Interviewer: The target is a DUF6471 domain-containing protein from Herbaspirillum: MSESHSPWIGLTARIVRVVLARQDVSYAKLVSGLAELGYVDDEKPLAARVSMGRIRLSLLLQIMKVANCPVPLLWREALSAEDVSVTEQEQWEFRASRVIAAEMSQCPLATVDEVTHKLVALGAGHTEKTLANQIHSGEMFLPVFLRFAVILRSPSLALFVDYSELLDVAAMEMRANEVDGS

The starting antibody Fv, numbered sequentially along each chain, is: VH: EVQLVESGPALVKPTQTLTLTCSFSGFSLDAGFIQLSWIRQPPGKALEWLALINSPYSQDYITYSSSLKTRLTISKDTSKSQVVLTMTNMDPVDTATYYCARLEYTPGLLYDAIDLWGRGTLVTVSS VL: QPVLTQPPSASGTPGQRVTISCSGSSSNLRNYEISWYQQVPGTAPKLLIYGNSKRDSGVPDRFSGSKSATSASLAISGLQSEDEADYYCAATDFIILTGIVFGGGTKLTVL

Folding the sequences together gives this model.
Amino acid sequence: MSESHSPWIGLTARIVRVVLARQDVSYAKLVSGLAELGYVDDEKPLAARVSMGRIRLSLLLQIMKVANCPVPLLWREALSAEDVSVTEQEQWEFRASRVIAAEMSQCPLATVDEVTHKLVALGAGHTEKTLANQIHSGEMFLPVFLRFAVILRSPSLALFVDYSELLDVAAMEMRANEVDGS
Amino acid sequence: EVQLVESGPALVKPTQTLTLTCSFSGFSLDAGFIQLSWIRQPPGKALEWLALINSPYSQDYITYSSSLKTRLTISKDTSKSQVVLTMTNMDPVDTATYYCARLEYTPGLLYDAIDLWGRGTLVTVSS
Amino acid sequence: QPVLTQPPSASGTPGQRVTISCSGSSSNLRNYEISWYQQVPGTAPKLLIYGNSKRDSGVPDRFSGSKSATSASLAISGLQSEDEADYYCAATDFIILTGIVFGGGTKLTVL
């Protein structure tokens, strides 16, 4: 189902705005910086993508790089990773998969099956199999990653959003599921 | 070493406000995802959850029983290692043993459970 | 929030297997985690099972838990006289945002 009415979209857009505002980065500067990292888009399409929550975790990482934004401590090793056999664009997908793996490593008793079951319960809009593939590949959209951070109780997004706001959105999703009765 | 101790009056009169204090030791509410909850049990009856306070990353998140929320207030004092429950307008039906309980989530667990219970304190509301 | 229904009593003889049910009456339990607590009369409850089926540290493996979309069960195999107690199921969402719901309790008698 579409994420278009999800409160997770609002949080996604806010995170990007916080990153850009704190580092005084315009969309014009962002577009040119992203092109240097292998991501090509124009200002209006990019701004629309952000407002609709259609950004992948890899794109958030690229935005943080362009903005010279401080990164969560847990992600630093993942973000320095390089695979010499892939394109620049593929490097950021690889780094996203390393960020997800770093987050999972903080929960060593958790299985991918438990995490994907809970992602579905929080309205991720994908099958458990698809979500498992996204965890492995790093091809996860940011609204899904926000759910992932709540499930793992990760502090990593605390620079951008209060954890209580993440909990409020998750609670809204849980209550909506109860009303649907299914 | 890790303990929860409930304290408060053993007897209250109808309409009075009950104040219960949970003193805890051997852990911190500001470290990780540790939650404290108040649960009561009328004599010979089932457990009933009242309220919890969760302070993930020092940002308080409080939840109350929907049926009792207008009568309940929960707060914490980290410097005293205490959580306080206030319940207004007490009635004889509120006679119960009141428990303080810890819900613990540690890194590596995706599930919470009450892993520690205080001994409980009996509060009798006179008729 | 779900309403959790338990039988008020259960019984067995030493060595037998007993199952205590916990039904989410008109609610499904799909998005809820079930835990089980043992309460010996005159004492505080103690955790047995969390996360639907995971045993707490020190709980014998003869205690087991399971959950379906509509109910949960605690099974006790090799029943012993010290298992005589009250047993409560509880439901939470997996991040404890909507509180805790307890079942009505089951008094287990060991004959």

Designer: Every structure and effect here comes from computational prediction, not measurement.

Interviewer: Assuming a candidate with L:R30Y and L:F94E were built, would it outbind the starting baseline?

Designer: Probably not; it is predicted to fall far short. Antibody residues carry H: or L:, and unprefixed ones are the target's. L:Arg30 hydrogen-bonds to Ser182's backbone, while L:Phe94 rests against Lys118, Ala121, Leu122 and Met174. Burying a charge there may be costly, but the candidate's placement is too uncertain to blame either substitution.

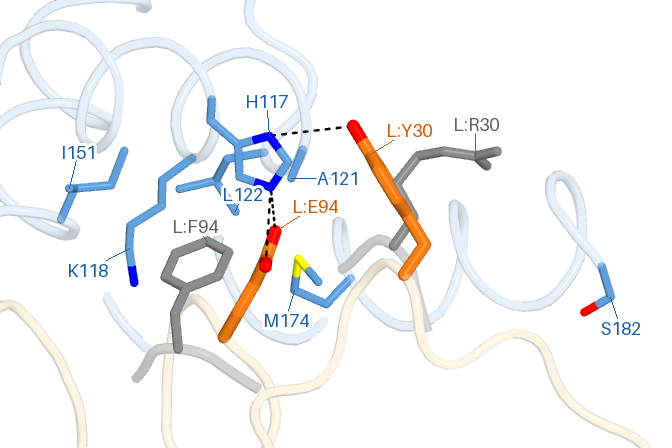
L:F94E and L:R30Y near Lys118, Ala121 and Ser182, with old side chains gray, new ones orange and target residues blue. Each close-up shows one of several predicted models, with close polar atoms joined by dashes; the text goes by what most predictions agree on, which may be fewer bonds.

Interviewer: Could H:L110M with H:Y111D weaken the interaction?

Designer: Yes, the prediction is weaker binding. In CDR-H3, methionine keeps leucine's contacts with Ala110 and Ile151, trading Cys107 and Leu152 for Val115 and Lys118. Aspartate replaces tyrosine's hydrogen bond to Glu114 with a nearby like charge, so repulsion plausibly contributes.

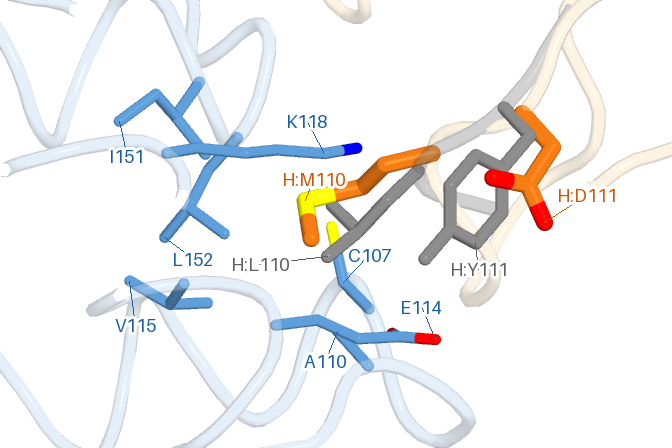
H:L110M and H:Y111D beside Glu114, Lys118 and Ile151.

Interviewer: Briefly: H:Q59F and binding?

Designer: Impairs it, as modelled. This CDR-H2 glutamine hydrogen-bonds to the backbone of Tyr163 and Ser164. Phenylalanine touches both residues, but its ring cannot supply those bonds, which probably explains the loss.

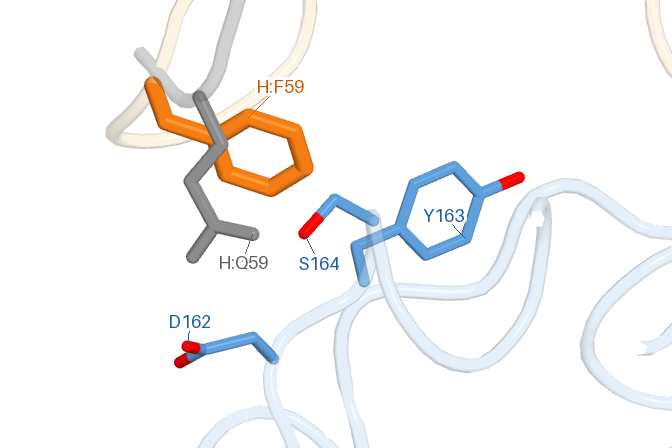
H:Q59F with Asp162, Tyr163 and Ser164.

Interviewer: Tell me whether L:R30S with L:F94L affects binding.

Designer: It seems to: predicted binding weakens. L:Ser30 bonds through its backbone to His117, and the Ser182 link disappears. The smaller L:Leu94 retains Lys118 and Ala121 but loses Leu122, Met174 and a backbone bond to Arg153. Either substitution could be responsible.

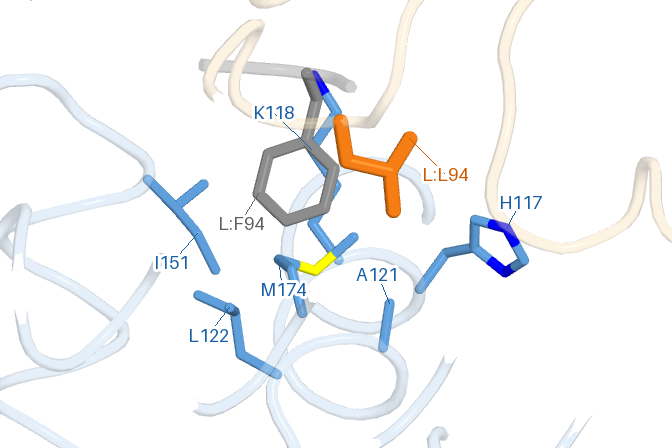
L:F94L facing Lys118, Ala121, Leu122 and Met174.

Interviewer: Would H:Y105R beat the baseline?

Designer: Most likely, yes, according to the prediction. The CDR-H3 tyrosine simply lies against Arg153. Arginine keeps that contact and adds a hydrogen bond to Ile151's backbone, while L:Glu33 gains a salt bridge with Lys118. These gains apparently outweigh having two positive charges close together. This becomes the baseline.

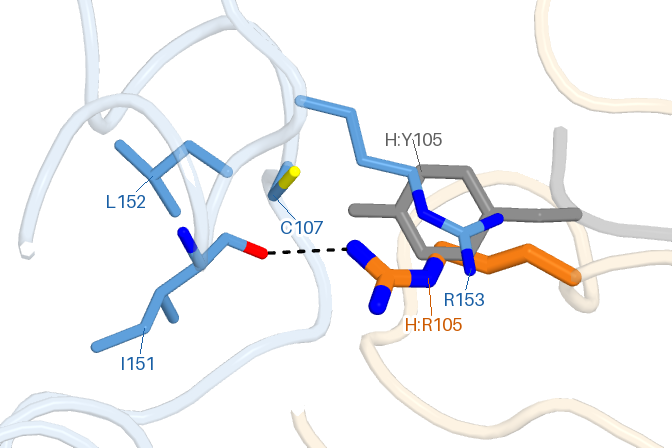
H:Y105R next to Ile151 and Arg153.

Interviewer: Could H:Y61H together with H:G108A weaken the interaction?

Designer: Yes, they are expected to. In CDR-H2, histidine keeps only Leu167, giving up tyrosine's contact with Ser164 and hydrogen bond to Asp168. H:Ala108 preserves glycine's backbone bonds to Leu109 and Ala110 and also touches Pro108. That points toward the shorter ring at H:61, though neither substitution appears alone.

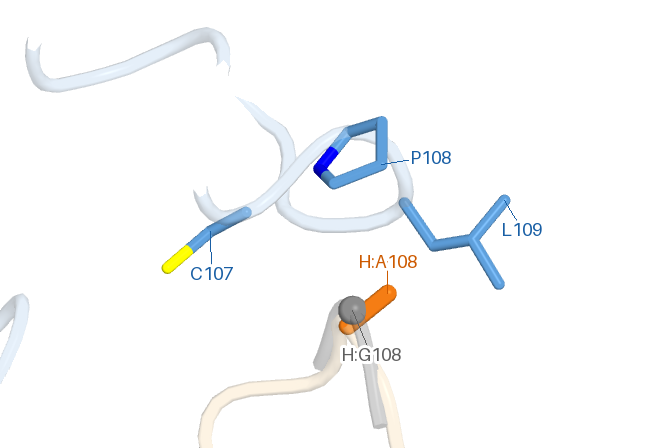
H:G108A beside Cys107, Pro108 and Leu109.

Interviewer: Briefly: H:G108Y and binding?

Designer: The model says it impairs it. Tyrosine makes extensive new contacts, including hydrogen bonds to Glu103 and Ser154. However, its backbone now pairs with Leu152 and Arg153 instead of Leu109 and Ala110, and H:Arg105 loses its Ile151 bond. The bulk seems to push CDR-H3 into a less favorable arrangement.

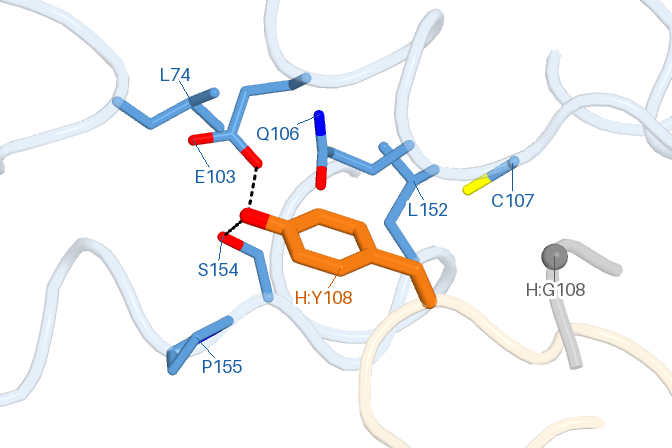
H:G108Y among Glu103, Leu152 and Ser154, with the old binder overlaid on the new pose.

Interviewer: Tell me whether H:Y61A plus L:Y32K affects binding.

Designer: It seems to: predicted binding drops sharply. H:Tyr61 hydrogen-bonds to Asp168 and CDR-L1's L:Tyr32 to Glu178, yet neither replacement holds any lasting contact, despite lysine's complementary charge. H:Tyr57 and H:Gln59 also lose bonds, suggesting that removing both rings loosens the wider interface.

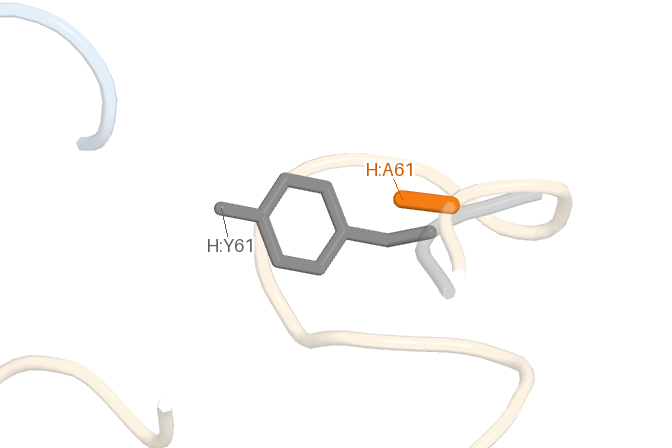
H:Y61A, with the old binder overlaid on the new pose and no target residue close enough to draw.

Interviewer: If H:L110I and H:Y111V were built together, would that candidate beat the baseline?

Designer: Most likely, yes; it is predicted to bind better. Isoleucine keeps leucine's contacts with Cys107, Ala110 and Lys118, adds Glu114, Val115 and Leu152, and forms a backbone bond to Lys118. Valine gives up tyrosine's Glu114 bond and only grazes Lys118, but L:Lys54 now forms a salt bridge with Glu114. The branched pair may fit more snugly, and both carry forward.

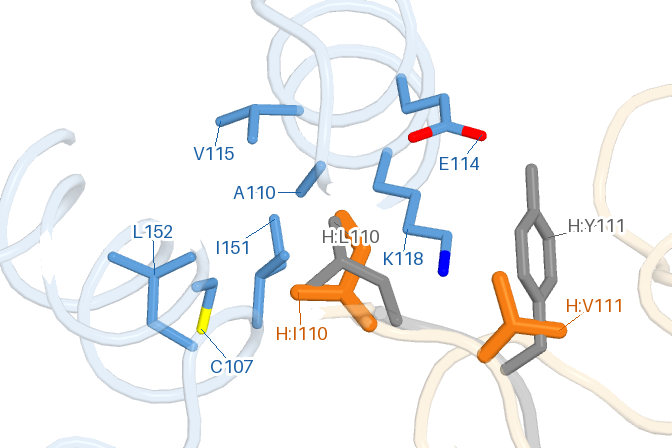
H:L110I and H:Y111V against Glu114, Val115, Lys118 and Leu152.

Interviewer: Could H:P107K weaken the interaction?

Designer: Yes, it likely does in the model. Both proline and lysine merely brush Leu109, so the contacts don't explain it. Proline's rigidity may help shape CDR-H3.

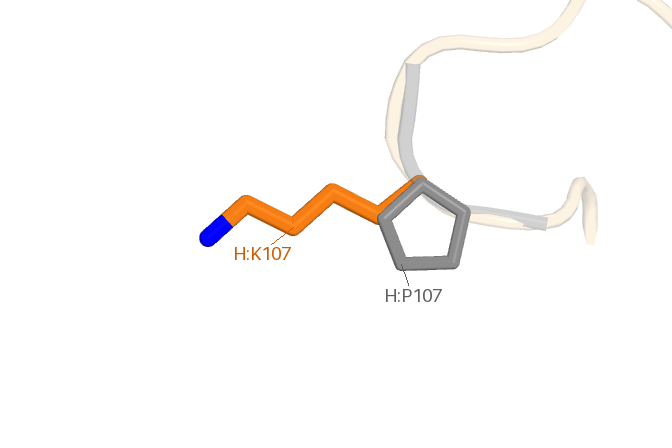
H:P107K, with no target residue near enough to draw.

Interviewer: Briefly: H:P56A with L:F94I, and binding?

Designer: Essentially no predicted effect, so the baseline stays. In CDR-H2, alanine touches Tyr163 as proline does. In CDR-L3, isoleucine keeps Lys118 and Ala121, swaps His117 for Leu122 and adds a backbone bond to Lys118. An aromatic ring seems dispensable here, at least in this pairing.

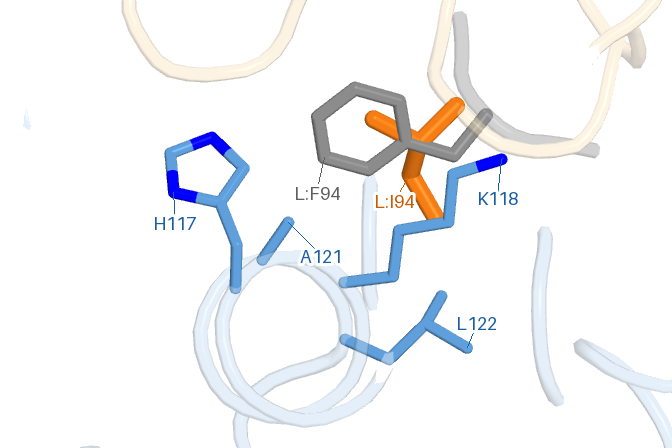
L:F94I with His117, Lys118, Ala121 and Leu122.

Interviewer: Tell me whether H:V111R affects binding.

Designer: It seems to: modelled binding weakens greatly. Valine only skims Lys118, and arginine finds no stable partner. Meanwhile H:Arg105 loses its Ile151 bond and H:Gly108 its Ala110 bond. A long, charged side chain may unsettle the loop, so even a position with little contact can matter.

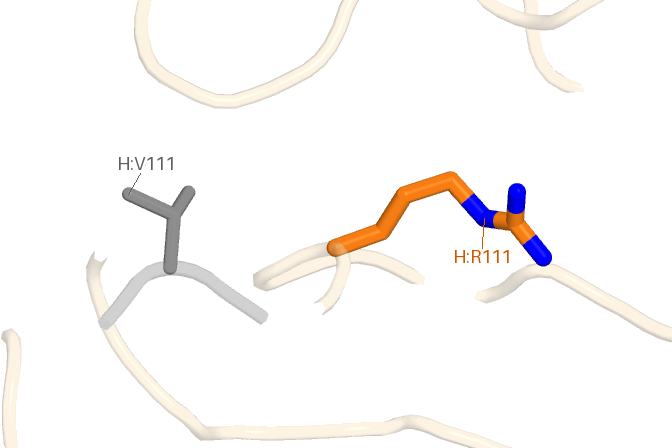
H:V111R, with the old binder overlaid on the new pose and no target residue within drawing range.

Interviewer: Would a candidate carrying L:S27Y and L:F94E beat the baseline?

Designer: Probably not; it is expected to fall short. L:27, in CDR-L1, makes no sustained contact with either side chain. Replacing phenylalanine with glutamate adds a hydrogen bond to His117 and a salt bridge to Lys118, but H:Ile110 loses its backbone bond to Lys118. The new polar contacts may not repay the cost of shielding a charge from water, though both glutamate candidates carry a second substitution.

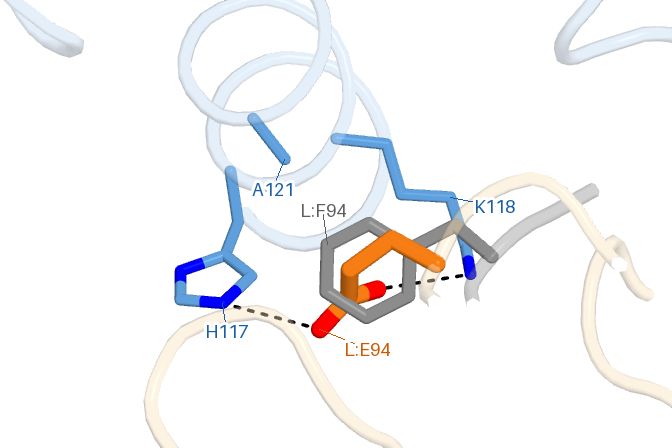
L:F94E beside His117, Lys118 and Ala121.

Interviewer: Could H:L109R with L:L97I weaken the interaction?

Designer: Unlikely; they are predicted to strengthen it, and both join the baseline. In CDR-H3, arginine lies against the target's Leu109 just as leucine does, presumably using its hydrocarbon stem. In CDR-L3, isoleucine retains Leu167 and Ala171. With the same partners throughout, the contacts don't explain the gain, and neither substitution can take sole credit.

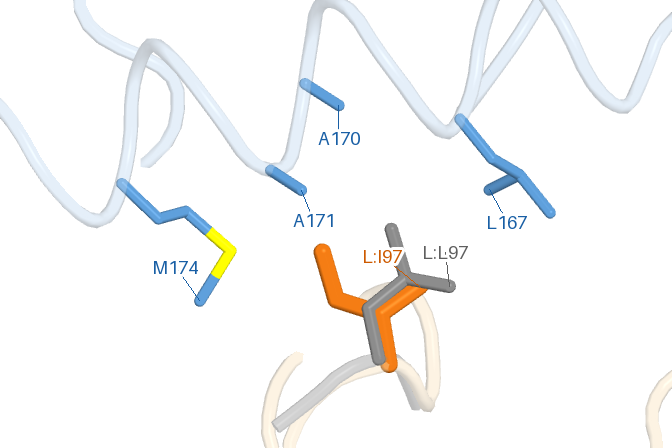
L:L97I near Leu167, Ala170 and Ala171.

Interviewer: Briefly: H:G32F with L:E33Y, and binding?

Designer: Impairs it, by prediction. Phenylalanine gives CDR-H1 contacts with Arg153 and Pro155 that glycine lacks. In CDR-L1, tyrosine turns glutamate's salt bridge with Lys118 into a neutral hydrogen bond, and the bridge between L:Lys54 and Glu114 also disappears. Losing both charge pairs may outweigh the added packing.

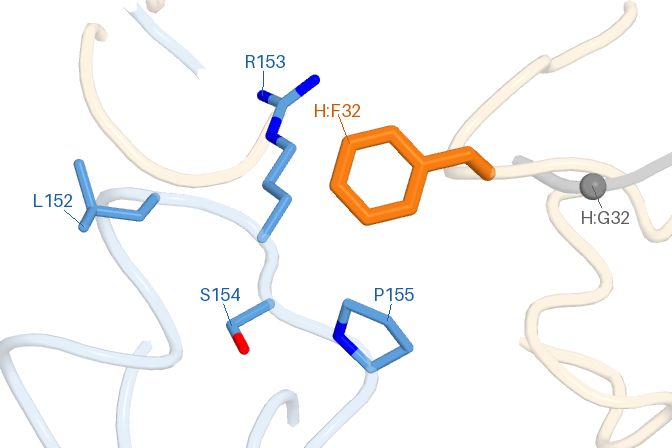
H:G32F next to Arg153 and Pro155.

Interviewer: Which candidate is best overall?

Designer: The one combining H:Y105R, H:L109R, H:L110I, H:Y111V and L:L97I. It has a confidently modelled interface and is predicted to bind far better than the start: VH: EVQLVESGPALVKPTQTLTLTCSFSGFSLDAGFIQLSWIRQPPGKALEWLALINSPYSQDYITYSSSLKTRLTISKDTSKSQVVLTMTNMDPVDTATYYCARLERTPGRIVDAIDLWGRGTLVTVSS VL: QPVLTQPPSASGTPGQRVTISCSGSSSNLRNYEISWYQQVPGTAPKLLIYGNSKRDSGVPDRFSGSKSATSASLAISGLQSEDEADYYCAATDFIIITGIVFGGGTKLTVL

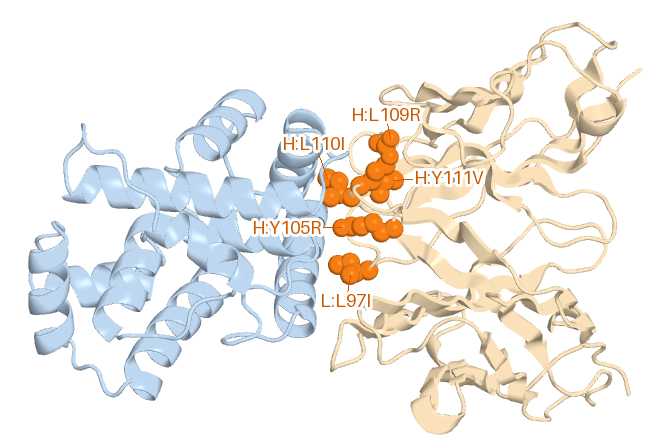
The final complex, with the target pale blue, the binder pale orange and side chains differing from the start as orange spheres.

Interviewer: What does this target want from a binder?

Designer: The predictions favor a CDR-H3 that holds its backbone against the target: proline at H:107, glycine at H:108 pairing with Leu109 and Ala110, and arginine at H:105 reaching Ile151's backbone. They favor isoleucine at H:110, tucked against Val115 and Leu152, with small, neutral valine beside it.

Around that loop, the best model pairs H:Asp112 with Arg153, L:Glu33 with Lys118 and L:Lys54 with Glu114. CDR-H2 appears to need hydrogen-bonding glutamine at H:59 and tyrosine at H:61, along the stretch from Tyr163 to Asp168. CDR-L3 suits hydrophobic side chains, with phenylalanine or isoleucine at L:94 against Ala121, and isoleucines at L:95 and L:97 against Leu167.

The predictions argue against bulk at H:108, charge at H:111 or L:94, and giving up established hydrogen bonds or salt bridges merely for more contact.